Target: DUF6273 domain-containing protein

Target sequence: MSKILKSTTLGNVKNGGIFKALGKEFVKLDADEHGCLVLAKDIWTKMPFRDGDDPECPNDLRRSDVMKYLGNCLAEFTEKGTPLDTFIPFKIDLQDTTGQTEYGTVEYRIGLLTLRQYGKYWRLIPKVDTPWWLATPYGTPNCSPYTSNGNYVWYVYTDGSYGSYWYSNSYGVRPALYFPSTLWVSTEDEGKAGFSLANVPLDDLLAEIKSRAEE

Starting minibinder sequence: MKKRNFLIKLKNPEELKKFYEEFKKLFEEGNKKEIRKLMKKHGSDPPNAPLFRLKLILNDLKFFAELPEKPKGGVYEFYYSVPEEEIEEEE

The two are predicted to dock like this:
């Protein structure tokens, strides 16, 4: 059976659907009035959440080496011509599981899922062979049932269960993003042989449209 | 800083939900003795923690009790601690 890539808007992809955009594969998790929440299908890199010897607040996403890496990824996409508006800013709540808000809520154009989001969407998320970081701190320095445990970050294990581990361990980075519902993406469509615009170079497609308009 | 560590181990989401509801009821009544007995039944012998520490634990339990079914069935292990200077004297 041959696979055929179809071009569609992200708004038309079902939650749990796999799609290709920006040279990467993603799973669509949800949609709202601001856009579509998506998660990378695959691990992009393995790294510590935060590197360094005895850093202050090492489980704070805002200070993490993960966010530095993700910022570089964003810059690379835009340098290659992807409009910045493709990456809709979204809020990441850095509240720990006990309700502590010391790290607050932050806004990024690329980030990580929180543990609460993972708990909501886990059935839609393909398993991967590397544990991967979440955004959620295990505790914060000022108040925690775990007493000053600012060293641990929540993560997802390879079997889909979740846990927490020391900030300097090397786990996968699996970015979360918000894309516009109008973004053109590729999806797989089995069992149908035929024409697909997903594989047509943009210049050729524009030329065809222009030709028809001139009729 | 010295701290007293303790464990609460719950076998599945149903046990977690029941434990959370009982913990919540006892907490709202201010009944620390019964909370401590409840925790001991499901783990190691907990210290006599102040109410604000028990509130943090209650919130933690709430978070996990309200999540959908854990992705893969499994044990809930909560590794808590209380600074020794905060441990209260027995009545």
């Amino acid at each position: 059976m041959s696979k055929i890539l179809k071009s569609t808007t992200l708004g038309n992809v079902k939650n749990g659907g796999i799609f290709k955009a920006l040279g990467k594969e993603f799973v669509k998790l949800d949609a709202d009035e601001h856009g579509c929440l998506v998660l990378a299908k695959d691990i992009w890199t393995k790294m510590p959440f935060r590197d360094g010897d005895d850093p202050e607040c090492p489980n704070d996403l805002r200070r993490s080496d993960v966010m530095k890496y993700l910022g570089n990824c964003l810059a690379e996409f835009t340098e290659k011509g992807t409009p910045l508006d493709t990456f809709i800013p979204f809020k990441i709540d850095l509240q720990d599981t006990t309700g502590q808000t010391e790290y607050g809520t932050v806004e990024y154009r690329i980030g990580l899922l929180t543990l609460r989001q993972y708990g909501k969407y886990w059935r839609l998320i393909p398993k991967v062979d590397t544990p991967w970081w979440l955004a959620t701190p295990y505790g914060t320095p000022n108040c925690s049932p775990y007493t000053s445990n600012g060293n641990y970050v929540w993560y997802v294990y390879t079997d889909g269960s979740y846990g927490s581990y020391w900030y300097s361990n090397s786990y996968g980075v699996r970015p979360a993003l918000y894309f516009p519902s109008t973004l053109w993406v590729s999806t797989e469509d089995e069992g149908k042989a035929g024409f697909s615009l997903a594989n047509v170079p943009l210049d050729d497609l524009l030329a065809e449209i222009k030709s028809r308009a001139e009729e | 800083m010295k701290k007293r560590n303790f464990l609460i181990k719950l076998k599945n989401p149903e046990e977690l939900k029941k434990f959370y509801e009982e913990f919540k009821k006892l907490f709202e009544e201010g009944n620390k003795k019964e909370i401590r007995k409840l925790m001991k039944k499901h783990g190691s012998d907990p210290p006599n923690a102040p109410l604000f520490r028990l509130k943090l634990i209650l919130n933690d339990l709430k978070f996990f009790a309200e999540l959908p079914e854990k992705p893969k069935g499994g044990v809930y292990e909560f590794y808590y601690s209380v600074p020794e200077e905060e441990i209260e004297e027995e009545e």

All structures and binding effects described here came from computation, and none was measured.

## Variant 1: P71W

The P71W variant was predicted to bind the target far less strongly than the starting design. Binder P71, in the loop after helix 3, had rested against target W122 and G160. With tryptophan there, the binder could not be placed reliably, so no new contacts could be assigned. The large indole may not have fitted, or the loop may have needed the rigidity of proline. The starting design remained the incumbent.

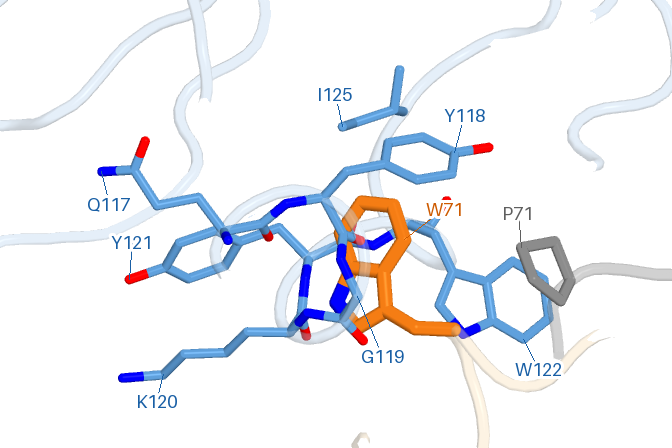
P71W, with the variant overlaid on the earlier pose, showing the old side chain in gray, the new one in orange and target residues, including Y118, G119 and W122, in blue. In every panel, a dashed line is a polar contact in that particular model; the text counts only contacts that most of the models share.

## Variant 2: L56K

Following L56K, the binder was expected to bind much more weakly. Binder L56, in helix 3, had contacted target S144, whereas the lysine variant yielded no dependable model of the complex. One possible cause was the cost of partly burying a charge where a nonpolar side chain had been. The mutation was discarded.

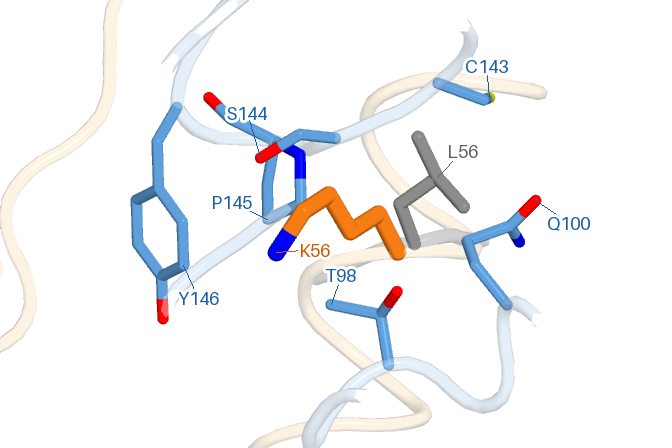
L56K, with the variant overlaid on the earlier pose, near target T98, C143, S144 and Y146.

## Variant 3: R53L and D60Q

The predicted effect of R53L with D60Q, both in helix 3, was stronger binding. Binder R53 had only grazed target S144 and P145, but L53 lay against target Y146, whose aromatic ring suits a nonpolar partner. Binder D60 had hydrogen-bonded to target T97 and touched T98; the longer, neutral Q60 touched both threonines and hydrogen-bonded to target Y138.

The binder also shifted, bringing its P50, F52 and P83 against target Y146, while its N59 lost contact with target T98, including a hydrogen bond to that residue's backbone. Neither mutation could be credited alone, and both were carried into the new incumbent.

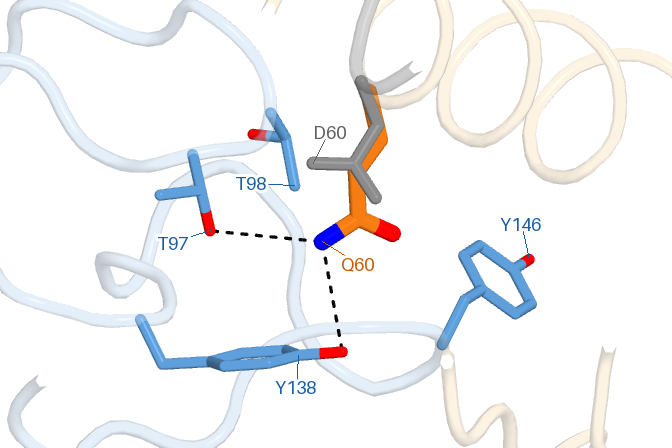
D60Q with target T97, T98, Y138 and Y146.

## Variant 4: F52K

Applied to the incumbent, F52K was predicted to be beneficial for binding. This helix 3 residue lay against target Y146 both before and after, so the contacts did not explain the gain. Lysine can meet an aromatic ring with its methylene chain while leaving its charge in water, which may have suited this position. F52K was retained.

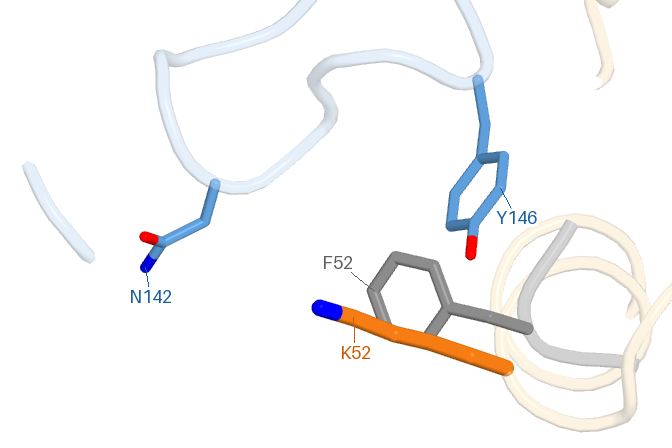
F52K with target N142 and Y146.

## Variant 5: L53S and Q60D

In the models, the variant carrying L53S and Q60D seemed to bind far less strongly than the incumbent. Binder S53 still reached target Y146, although serine offers little nonpolar surface. Binder D60 hydrogen-bonded to target T97 in place of Y138. Binder N59 regained target T98, but binder P50 lost target Y146, binder L56 lost target T98, and the backbone of binder Y79 lost its hydrogen bond to target T147. Together, the shorter side chains appeared to loosen the surrounding interface, and neither was kept.

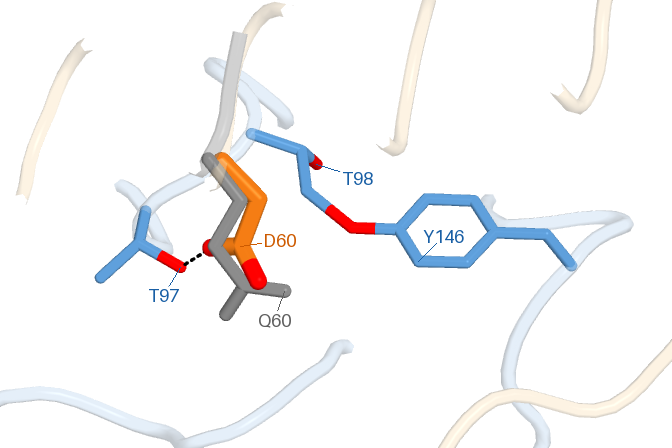
Q60D, with the old binder overlaid on the new pose, beside target T97, T98 and Y146.

## Variant 6: E69A and E77I

Following E69A and E77I, computed binding was about as strong as before. Binder loop residue 69 hydrogen-bonded to target W122 through its backbone, so alanine preserved the bond. Binder residue 77, in strand 2, only skimmed target Y138 as either glutamate or isoleucine. Binder L56 lost contact with target Y146 at no evident net cost. The incumbent was unchanged.

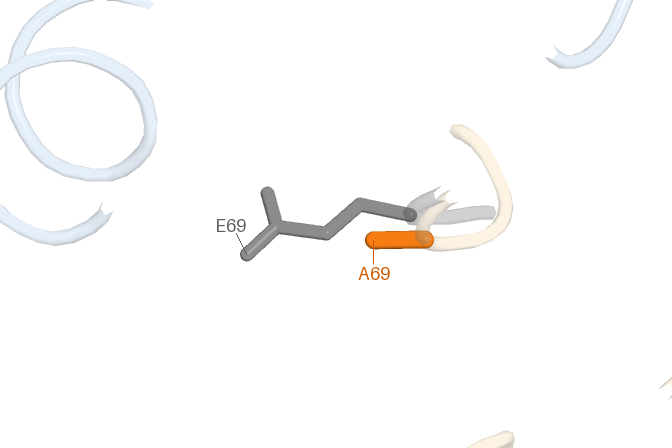
E69A, with the old binder overlaid on the new pose and no target residue near enough to be drawn.

## Variant 7: Q60E

The expected effect of Q60E was weaker binding. Binder E60 stayed against target T97 and T98, but hydrogen-bonded to T97 instead of target Y138. Because glutamate and glutamine are nearly the same size, this single mutation suggested that length was not enough and that the neutral amide, with its link to Y138, mattered. The binder kept Q60.

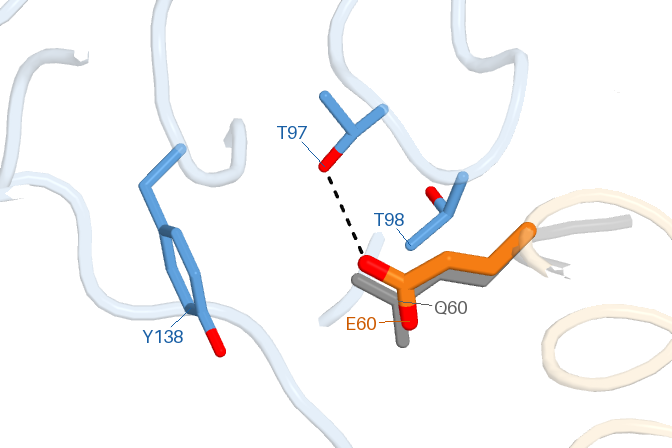
Q60E with target T97, T98 and Y138.

## Variant 8: L53M, F63L and P71S

Applied together, L53M, F63L and P71S were predicted to be detrimental to binding. Binder M53 maintained the contact with target Y146. In helix 3, binder F63 had spanned target T97, L115 and R116, and the smaller L63 no longer reached L115. Binder P71 had rested on target W122 and Y162, whereas S71 merely brushed target S161 and Y162. Binder L67 also lost target R116.

New hydrogen bonds from binder N59 to the target T98 backbone and from binder Q60 to target T97 did not compensate, nor did contact between binder P68 and target W122. Reduced nonpolar packing was a plausible cause, and the variant was dropped.

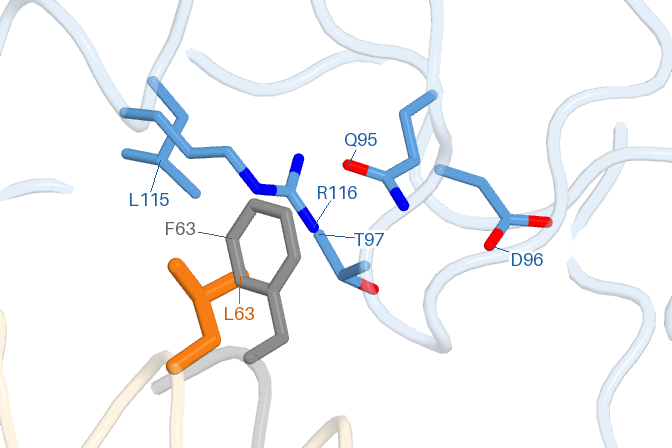
F63L with target T97, L115 and R116.

## Variant 9: K62E, E69A and V75E

The variant carrying K62E, E69A and V75E seemed, by prediction, to bind more strongly than the incumbent. Binder residue 69 exchanged its backbone hydrogen bond to target W122 for a seat among the rings of target Y118, W122 and Y162, a suitable setting for a methyl group. Binder K70 and K72 formed main-chain hydrogen bonds with the backbone of target Y162, and K72 also met target Y157, while binder L67 lost target R116.

Binder positions 62 (helix 3) and 75 (loop) had no persistent target contact before or after. Since E69A had not produced this arrangement in variant 6, the new glutamates may have helped indirectly, through charge or loop conformation. All three mutations entered the incumbent.

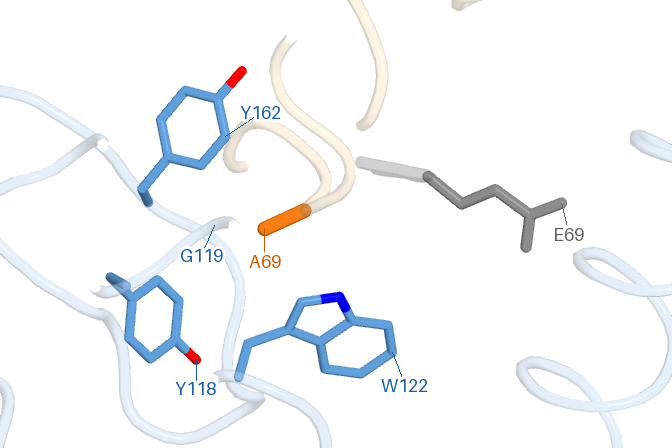
E69A, with the old binder overlaid on the new pose, beside target Y118, G119, W122 and Y162.

## Variant 10: Q60E and L67F

Following Q60E and L67F, modelled binding was much weaker. Binder E60 again traded the hydrogen bond to target Y138 for one to T97. In the binder loop, F67 kept the leucine's contacts with target L115 and Y162 and added R116 and G119. Binder K3 also hydrogen-bonded to the backbone of target P145, and binder N59 touched target T98. The loss exceeded that with Q60E alone, hinting that the bulkier ring crowded the loop, although the incumbent had changed in between. The pair was rejected.

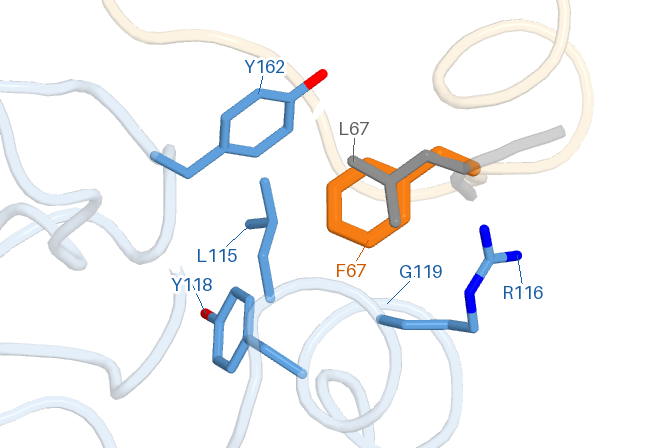
L67F with target L115, R116, G119 and Y162.

## Variant 11: F64Y, K70R and Y80F

The computed effect of F64Y, K70R and Y80F was a large weakening of binding. Binder F64, in helix 3, had nestled among target T97, L115, W154 and Y162; Y64 retained only W154 and Y162, perhaps because its hydroxyl was poorly accommodated in this largely nonpolar pocket. In the loop, binder R70 preserved the backbone bond with target Y162. In strand 2, binder Y80 had leaned on target T147, whereas F80 only grazed target Y146. Binder Q60 also lost target T98. The individual effects could not be separated, and the incumbent stood.

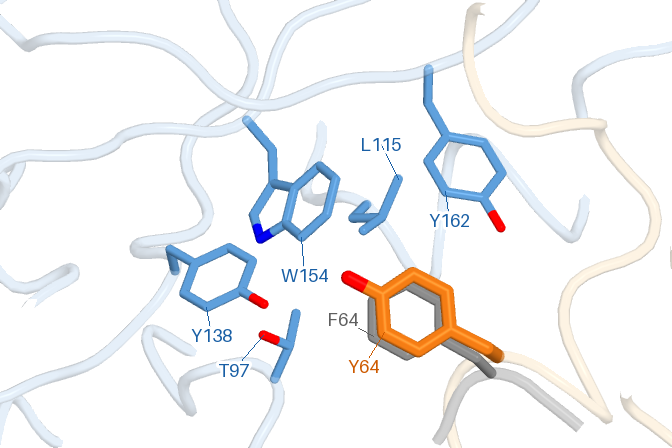
F64Y with target T97, L115, W154 and Y162.

## Variant 12: S81G

Applied to the incumbent, S81G was predicted to be neutral for binding. This strand 2 residue paired with target Y146 backbone to backbone, which glycine could also do. Binder K3 gained contact with target P145, including a hydrogen bond to its backbone, without clear benefit. The binder kept S81.

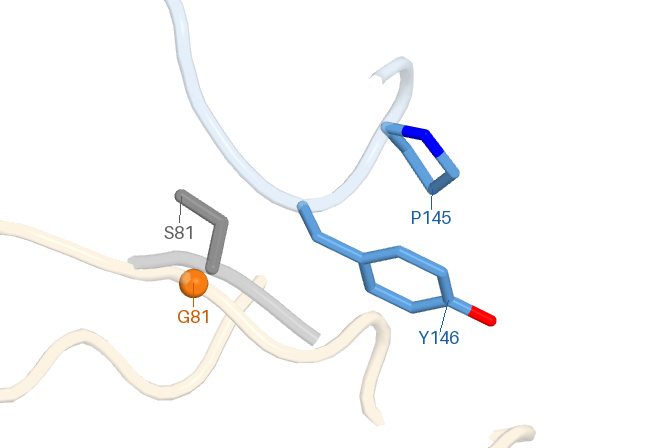
S81G with target P145 and Y146.

## Variant 13: F78Q and S81P

The variant carrying F78Q and S81P appeared in the models to bind far less strongly than the incumbent. In strand 2, binder F78 had made only marginal contact with target Y138, and Q78 had no lasting target partner. Binder P81 lost the backbone hydrogen bond with target Y146, and binder Y79 lost its own to target T147. New contacts of binder N59 and Q60 with target T98 and T97, respectively, did not offset this. Proline lacks an amide hydrogen and fits strands poorly, which could explain the contrast with glycine, although F78Q may also have disturbed the fold. Both were discarded.

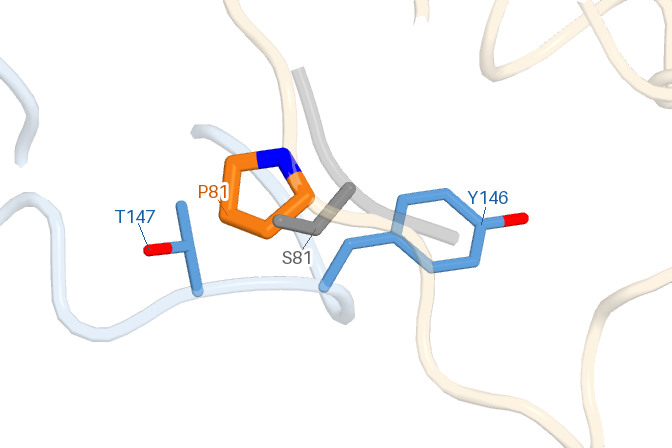
S81P, with the old binder overlaid on the new pose, beside target Y146 and T147.

## Variant 14: L53A, L56K and Q60D

Following L53A, L56K and Q60D, all in helix 3, the binder was predicted to bind much more weakly. Binder A53 still touched target Y146. Binder L56 had lain against target T98, C143 and Y146, whereas K56 met T98, S144 and T147. Binder D60 lost the bond to target Y138 and scarcely reached T97 and T98, and the backbone bond from binder Y79 to target T147 disappeared. The result agreed with variants 2 and 5 in suggesting that charge was unwelcome at binder positions 56 and 60. None of the mutations was retained.

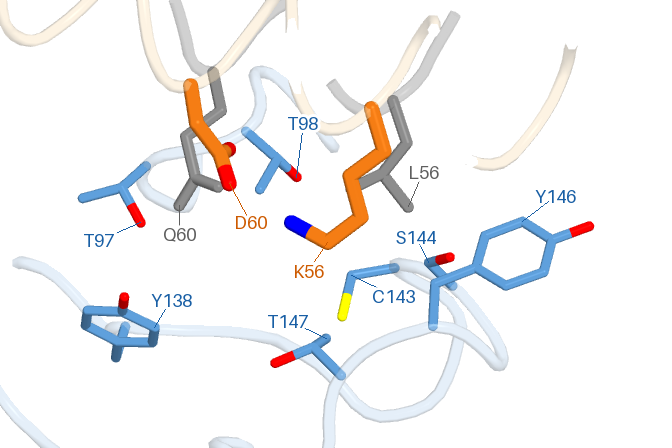
L56K and Q60D with target T97, T98, Y138, C143, S144, Y146 and T147.

## Variant 15: A69V

The expected effect of A69V was neither stronger nor weaker binding. Binder V69 touched the same target residues as alanine had, namely Y118, W122 and Y162. This aromatic patch apparently tolerated a somewhat larger nonpolar group without rewarding it, and A69 stayed in the incumbent.

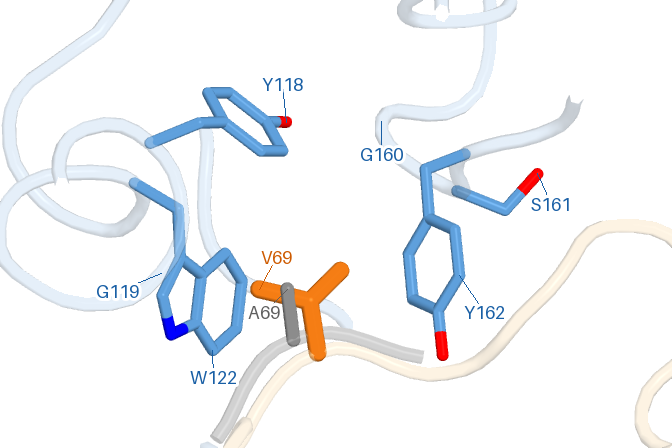
A69V with target Y118, W122 and Y162.

## Variant 16: F63Q and P71Y

Applied together, F63Q and P71Y were predicted to be highly detrimental to binding. Binder Q63 kept target T97 and hydrogen-bonded to the backbone of target D96, but gave up L115 and R116. Binder P71 had sat against target Y162, whereas Y71 made only glancing contact with target S161 and Y162. Binder Q60 also lost its bond to target Y138. As in variant 8, replacing the phenylalanine and proline together seemed to remove packing that new polar contacts could not replace. The variant was not adopted.

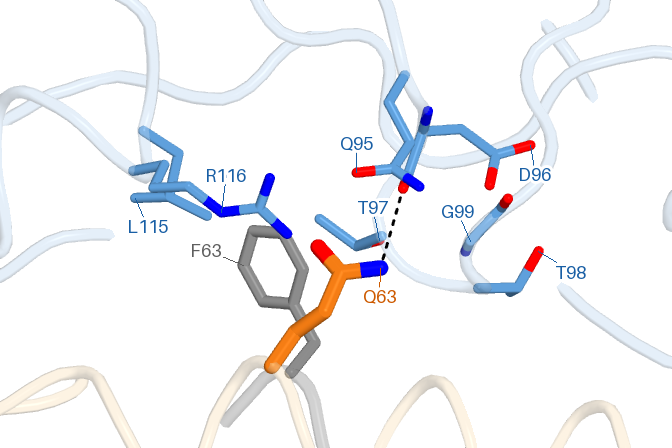
F63Q with target D96, T97, L115 and R116.

## Final design and target preferences

The best design overall was variant 9, which carried F52K, R53L, D60Q, K62E, E69A and V75E. It was predicted to bind far better than the starting design, and its interface was modelled with confidence.

Final sequence: MKKRNFLIKLKNPEELKKFYEEFKKLFEEGNKKEIRKLMKKHGSDPPNAPLKLLKLILNQLEFFAELPAKPKGGEYEFYYSVPEEEIEEEE

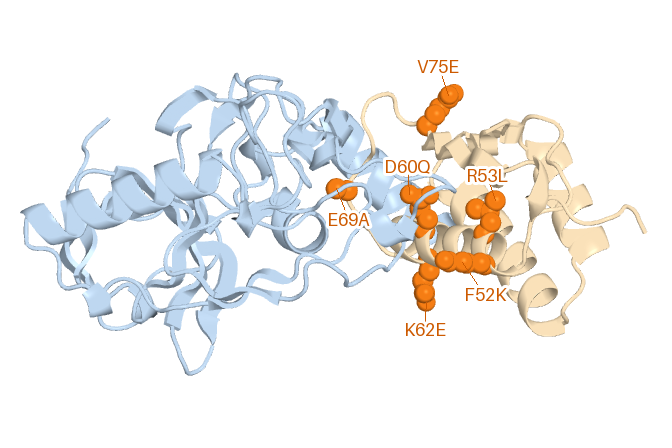
The final complex, with the target in pale blue, the binder in pale orange and the side chains that differ from the start as orange spheres.

The predictions favored a mostly nonpolar face on binder helix 3, with leucines at 53 and 56 against target Y146, F63 across target T97, L115 and R116, and F64 reaching target W154 and Y162. On that face, they preferred a neutral glutamine at 60, hydrogen-bonded to target Y138, and lysine over phenylalanine at 52. In the following binder loop, they favored leucine at 67, alanine or valine at 69 among target Y118, W122 and Y162, and proline at 71. Main-chain hydrogen bonds tied binder residues 70 and 72 to target Y162, and binder residues 79 and 81 to target T147 and Y146.

Single mutations in the binder argued against lysine at 56, glutamate at 60 and tryptophan at 71. With less certainty, because they were tested only in combinations, the predictions also disfavored small residues at 53, aspartate at 60, replacement of F63, F64 or Y80, added bulk at 67, and proline at 81.